The starting design is a 114-residue nanobody directed at a CoA-binding protein from Bacteroidota. None of the binders described here has been made or tested, and both their structures and their effects on binding are predictions.

Target: MNKMTNKVTLVVGASINEIRYSNMAVKLLTNYGHSVYAYAVKIGKIDNIEIMTQWPANGSIDTVTMYVGVQRQFDLYDKIIELKPRRIIFNPGTENTELANILISENIEVVINCSLVMLRGGIY

Starting nanobody: QVQLQESGGGLVQAGGSLRLSCAASGSIPSNAFVGWYRQAPGKQREFVAISLGVVTNYAGSVKGRFTISRDNAKNTVYLQMNSLEPEDTAVYYCNVDILLKEYWGQGTQVTVSA

Residues are numbered sequentially along each chain, without an antibody numbering scheme. The nanobody sits against two helical stretches of the target, one carrying Tyr21, Met24 and Lys27, the other Leu116, Val117 and Arg120. In CDR1, Asn31 hydrogen-bonds to the backbone of target Ile19 and touches Tyr21, while Phe33 rests on Leu116 and Arg120. In CDR2, Leu52, Val55 and Asn57 gather around target Val117, and Ile50 leans on Arg120. CDR3 holds that arginine through salt bridges from Asp97 and Glu102 and a hydrogen bond from Asn95, and lays Leu99 and Leu100 against target Ile19, Met24 and Lys27. Each variant is built on the best design so far, called the parent, and judged against it.

Leu52Asp/Asn57Val is predicted to be unfavorable for binding. Leu52 lies against target Tyr21, Leu116 and Val117, and aspartate keeps only Val117. Val57 adds target Ile123, but binder Asn31 loses its hydrogen bond to Ile19. Replacing a well-surrounded leucine with a charge probably costs more than the valine returns.

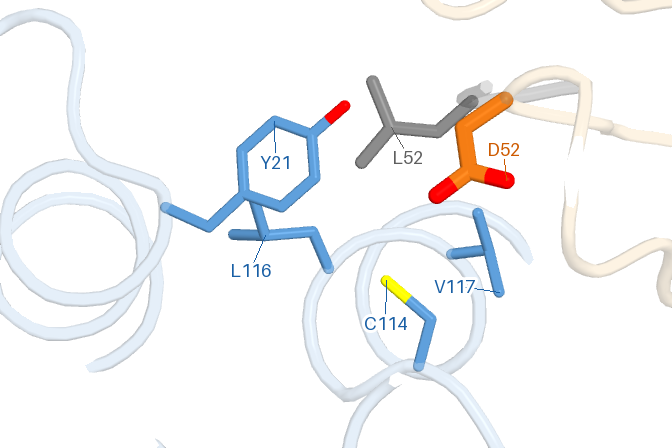
Leu52Asp near Tyr21, Leu116 and Val117, with the old side chain gray, the new one orange and the target's residues blue. Only one of the repeated predictions is pictured each time, with dashes for its possible hydrogen bonds; the text follows the consensus of the predictions, so the two can differ.

Upon Asn31Val/Val55Trp/Asn57Leu/Asp97Glu, the complex is predicted to form far less readily. No reliable pose emerges, so the new contacts are unknown. The mutations remove the polar side chain facing target Ile19, add bulk beside Cys114 and Val117, and lengthen an acid paired with Arg120. Any of these could be responsible.

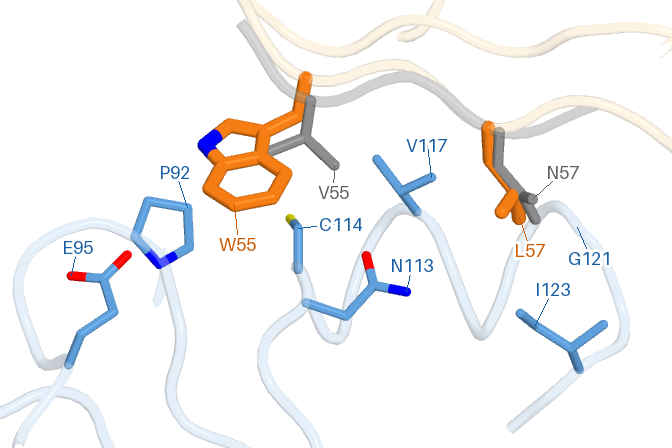
Val55Trp/Asn57Leu with target Pro92, Cys114, Val117 and Ile123.

In the computational screen, Asn57Val/Leu99Asn is predicted to weaken binding. Val57 touches target Val117 much as asparagine does. Leu99, however, gives up its contact with target Ile19, and the polar Asn99 only grazes Met24. That lost hydrophobic contact is the likelier cause.

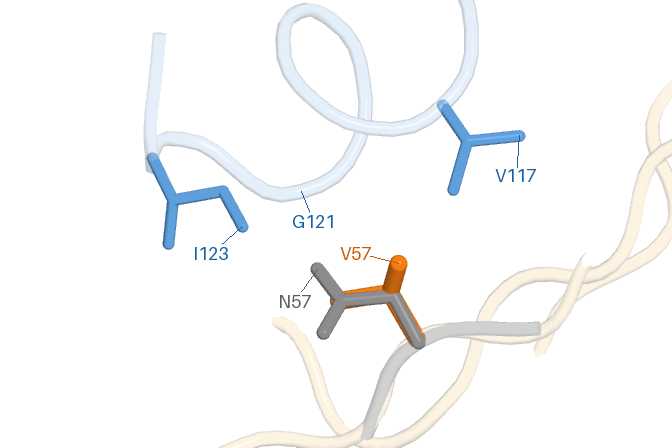
Asn57Val with target Val117, Gly121 and Ile123.

The modelled interface after Phe33Leu/Val55Phe/Asn57Val/Glu102Gln is plausibly more stable, and this variant becomes the parent. Phe55 reaches beyond Cys114 to target Pro92 and Asn113, Val57 adds Ile123, and Leu33 touches Val117 as well as Leu116 and Arg120. Gln102 stays against Arg120 without the salt bridge. Broader nonpolar coverage may explain the gain, though no single mutation can be credited. Binder Leu52 also slips off Leu116 and Val117, keeping only Tyr21.

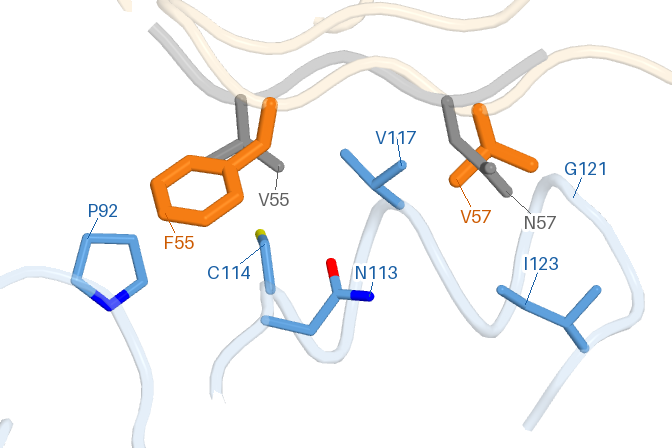
Val55Phe/Asn57Val with target Pro92, Asn113, Cys114, Val117 and Ile123.

By the model's reckoning, Asn31Arg/Ile50Val/Ser51Glu/Leu52Pro is a weaker binder than the parent. Arg31 makes hydrogen bonds involving the backbone at target Ile19 and Tyr21, and Pro52 exchanges Tyr21 for Cys114 and Val117. But the shorter Val50 trades Arg120 for Val117, Glu51 finds no lasting partner, and binder Leu33 and Val57 lose Arg120 and Ile123 respectively. The new hydrogen bonds apparently do not offset the looser packing.

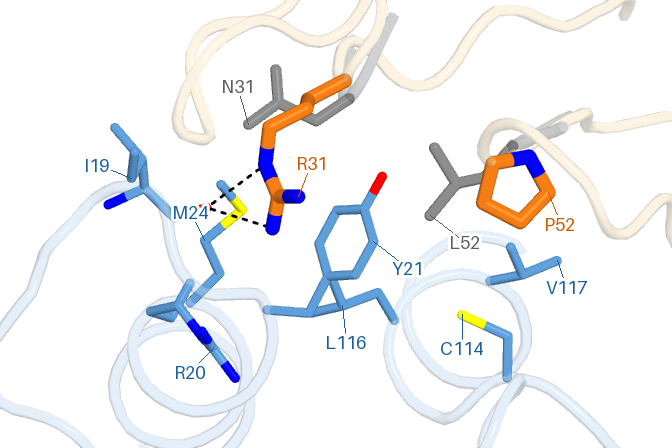
Asn31Arg/Leu52Pro with target Ile19, Tyr21, Cys114 and Val117.

For Phe55Met/Leu100Glu, the predicted effect is strongly unfavorable, and the model cannot place the nanobody with confidence. In the parent, Leu100 lies across target Met24, Lys27 and Leu28. Glutamate might pair with the lysine, but it would also put a charge on a largely greasy patch. That seems a harsher change than methionine beside target Pro92, although the two are not separated here.

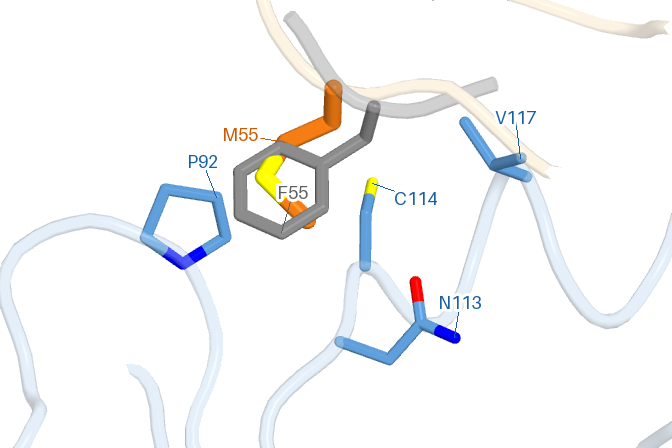
Phe55Met with target Pro92, Asn113 and Cys114.

Upon Ile50Trp/Phe55Leu, the complex is expected to form much less readily. Trp50 touches target Val117 as well as Arg120, but Leu55 keeps only Pro92, losing Asn113 and Cys114, and binder Leu33 leaves Arg120. The large indole may be wedging the rest of CDR2 away from the surface.

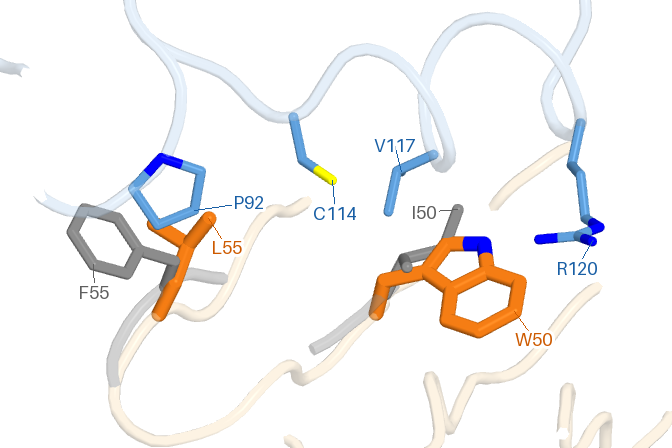
Ile50Trp/Phe55Leu with target Pro92, Cys114, Val117 and Arg120, the old binder laid onto the new pose.

The screen predicts that Leu52Asp/Phe55Leu strengthens binding, so it becomes the parent. Asp52 leaves target Tyr21 for Cys114 and Val117, and Leu55 keeps Pro92, Asn113 and Cys114. Binder Val54 now reaches Pro92, and Leu100 gains a backbone hydrogen bond to Arg120. Since Phe55Leu is shared with the previous variant, Trp50 looks like the problem there. Leu52Asp, part of a losing pair earlier, may cost less now that the leucine has already left Leu116 and Val117. The aspartate forms no salt bridge, so any benefit may come from letting the loop resettle.

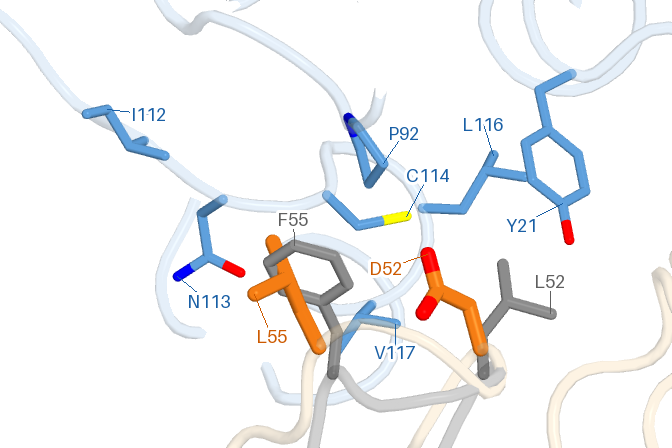
Leu52Asp/Phe55Leu with target Tyr21, Pro92, Asn113, Cys114 and Val117.

After Ile50Tyr/Ser51Thr/Leu99Met/Leu100Ile, the predicted interface is much less stable, with no dependable pose to inspect. Tyrosine again puts a large ring where Ile50 meets target Val117 and Arg120, which fits the suspicion of crowding. The CDR3 mutations stay hydrophobic but reshape the side chains covering Ile19, Met24 and Leu28, so they may contribute too.

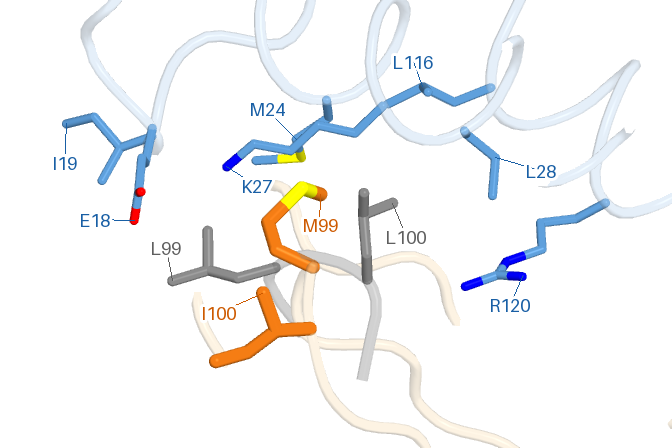
Leu99Met/Leu100Ile with target Ile19, Met24, Lys27 and Leu28, the variant laid onto the earlier design's pose.

By the model's reckoning, Leu55Phe/Thr56Ser binds more strongly than the parent, and it is carried forward. The restored ring keeps target Pro92 and Asn113 and exchanges Cys114 for Ile112. Binder Val57 gains Gly121, while Leu100 loses its backbone hydrogen bond. Neither threonine nor serine at position 56 holds a steady contact, so the ring is the more obvious explanation, though an indirect effect of serine is possible.

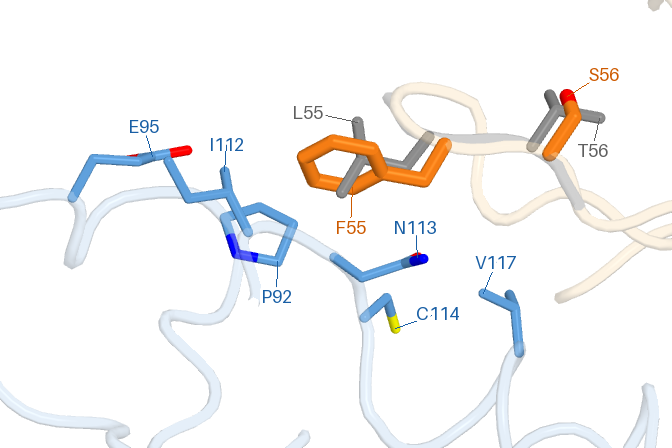
Leu55Phe/Thr56Ser with target Pro92, Ile112, Asn113 and Cys114.

Leu99Gly/Leu100Arg is computed to be strongly unfavorable. Arg100 forms salt bridges with target Glu18 and Asp47, but it abandons Met24 and Leu28 and brings its charge close to Lys27. Gly99 loses Ile19 and hardly reaches Met24. Exposed salt bridges seem a poor substitute for the nonpolar surface these leucines bury, and glycine may loosen the loop as well.

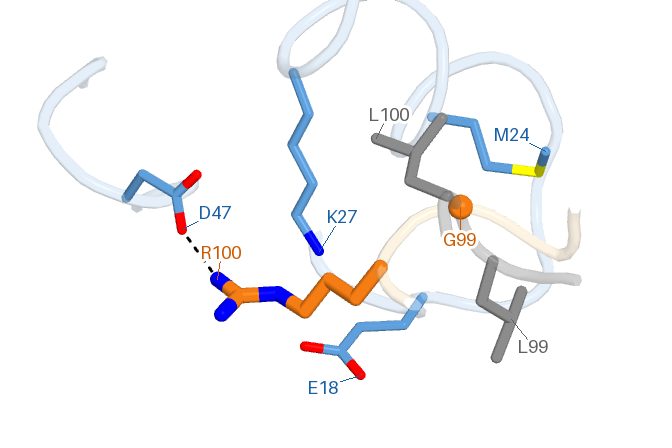
Leu99Gly/Leu100Arg with target Glu18, Met24, Lys27 and Asp47, the old binder laid onto the new pose.

Upon Asn31His/Asp97Thr, the modelled complex forms far less readily. His31 still touches target Tyr21 but loses the asparagine's hydrogen bonds to Ile19 and Tyr21. Thr97 reduces the salt bridge with Arg120 to a hydrogen bond. Binder Tyr37, Asn95 and Gln102 also pick up hydrogen bonds to the arginine, yet these neutral partners apparently cannot make up for the combined losses.

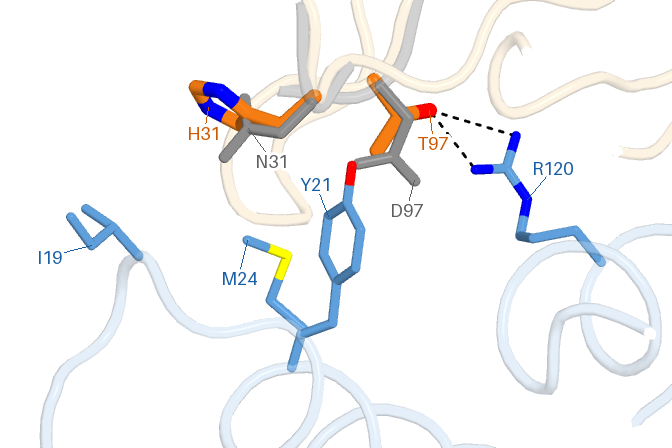
Asn31His/Asp97Thr with target Ile19, Tyr21 and Arg120.

In the screen, Leu33Glu/Val54Ile is predicted to weaken binding greatly, and the pose becomes uncertain. Leu33 rests on target Leu116, a poor neighbor for a carboxylate even with Arg120 nearby. That mismatch is a likelier cause than the small enlargement of Val54 beside target Pro92.

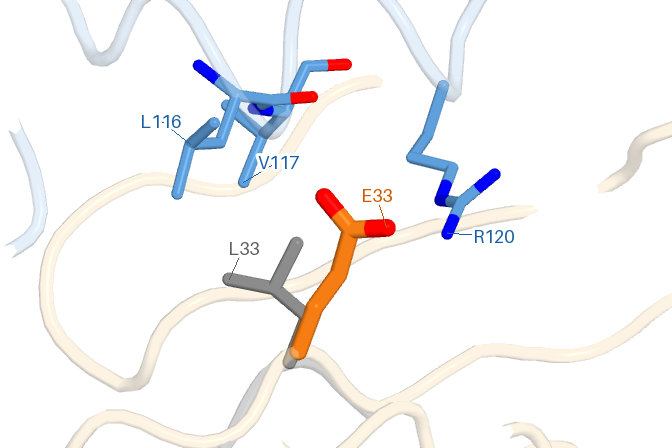
Leu33Glu with target Leu116, Val117 and Arg120, the variant laid onto the earlier design's pose.

The computed interface after Ser30Asn/Asn31Ser/Ile50Val/Phe55Arg is plausibly less stable. Arg55 gains a salt bridge with target Glu95 and touches Asn113 and Cys114, but gives up Pro92 and Ile112. Ser31 loses the hydrogen bond to Ile19. Val50 keeps the isoleucine's partners, and position 30 still only brushes Tyr21. Again, a new salt bridge does not appear to repay what is lost.

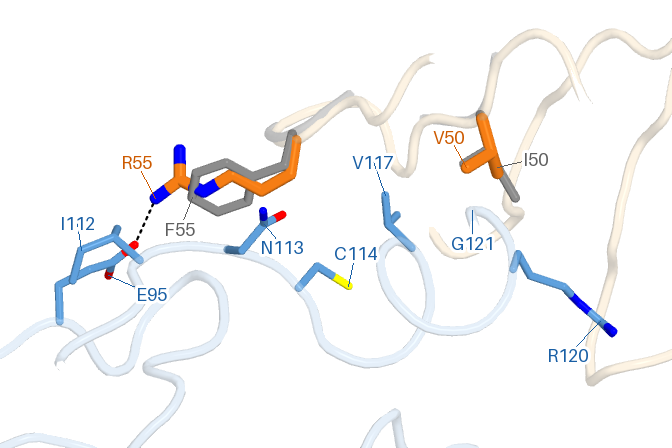
Ile50Val/Phe55Arg with target Glu95, Ile112, Asn113, Val117 and Arg120.

By the model's reckoning, Phe55Pro/Leu99Asp/Leu100Val/Gln102Arg is a far weaker binder than the parent. Without a trustworthy pose, only the old contacts offer clues. Proline removes the ring lying on target Pro92 and Ile112, aspartate brings a charge to Ile19 and Met24, valine shortens the reach toward Leu28, and Arg102 would face the like charge of Arg120.

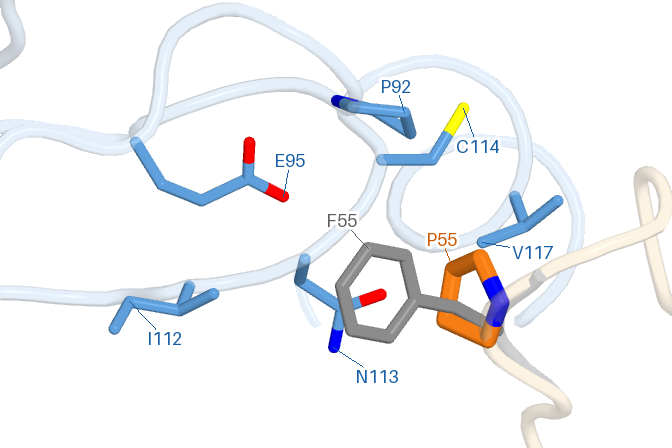
Phe55Pro with target Pro92, Ile112 and Asn113, the variant laid onto the earlier design's pose.

Phe55Ile/Ser56Thr has essentially no predicted effect, and the parent is retained. Ile55 keeps target Pro92 and Asn113 and trades Ile112 for Cys114, while Thr56 has no steady partner. Binder Leu100 regains its backbone hydrogen bond to Arg120 as Val57 loses Gly121. Position 55 therefore seems not to need an aromatic ring, although the contacts do not explain why isoleucine matches phenylalanine when leucine falls short.

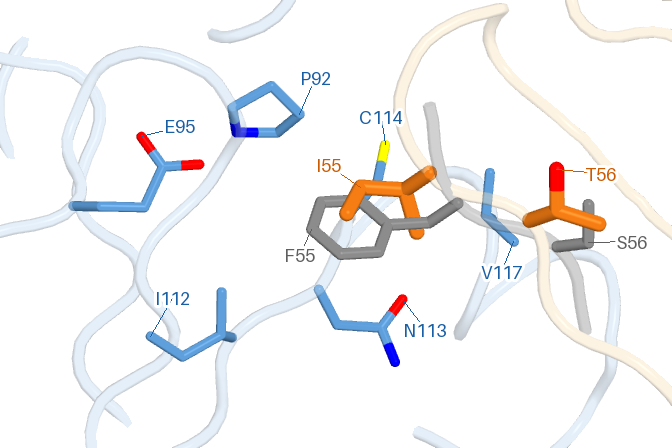
Phe55Ile/Ser56Thr with target Pro92, Ile112, Asn113 and Cys114.

The best design is thus the one reached with Leu55Phe/Thr56Ser, which differs from the start by Phe33Leu/Leu52Asp/Val55Phe/Thr56Ser/Asn57Val/Glu102Gln. It is predicted to bind far better than the starting nanobody, and its interface is modelled with confidence.

Final nanobody: QVQLQESGGGLVQAGGSLRLSCAASGSIPSNALVGWYRQAPGKQREFVAISDGVFSVYAGSVKGRFTISRDNAKNTVYLQMNSLEPEDTAVYYCNVDILLKQYWGQGTQVTVSA

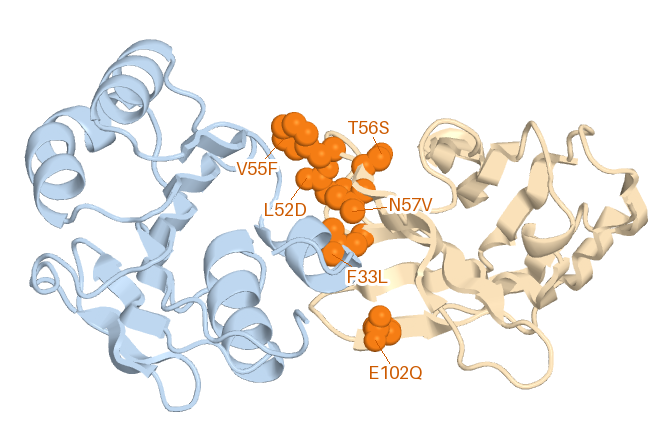
The whole final complex, with the target pale blue, the binder pale orange and the side chains that differ from the start as orange spheres.

Against this target, the predictions favor broad hydrophobic coverage with a few well-placed polar groups, though every position was changed alongside others. In CDR2, they favor phenylalanine or isoleucine at 55 over target Pro92 and Asn113, valine at 57 over Val117 and Ile123, and isoleucine at 50 between Val117 and Arg120. Aspartate suits position 52 only in the remodelled interface. Leucines are preferred at 33, against target Leu116, and at 99 and 100, over Ile19, Met24, Lys27 and Leu28. The polar residues to keep are Asn31, which bonds to the target backbone at Ile19, and Asp97, which pairs with Arg120, whereas the acid at 102 appears dispensable. The predictions argue against large rings at 50, charged or polar replacements for the leucines at 33, 99 and 100, and giving up hydrophobic contact to reach target Glu18, Asp47 or Glu95.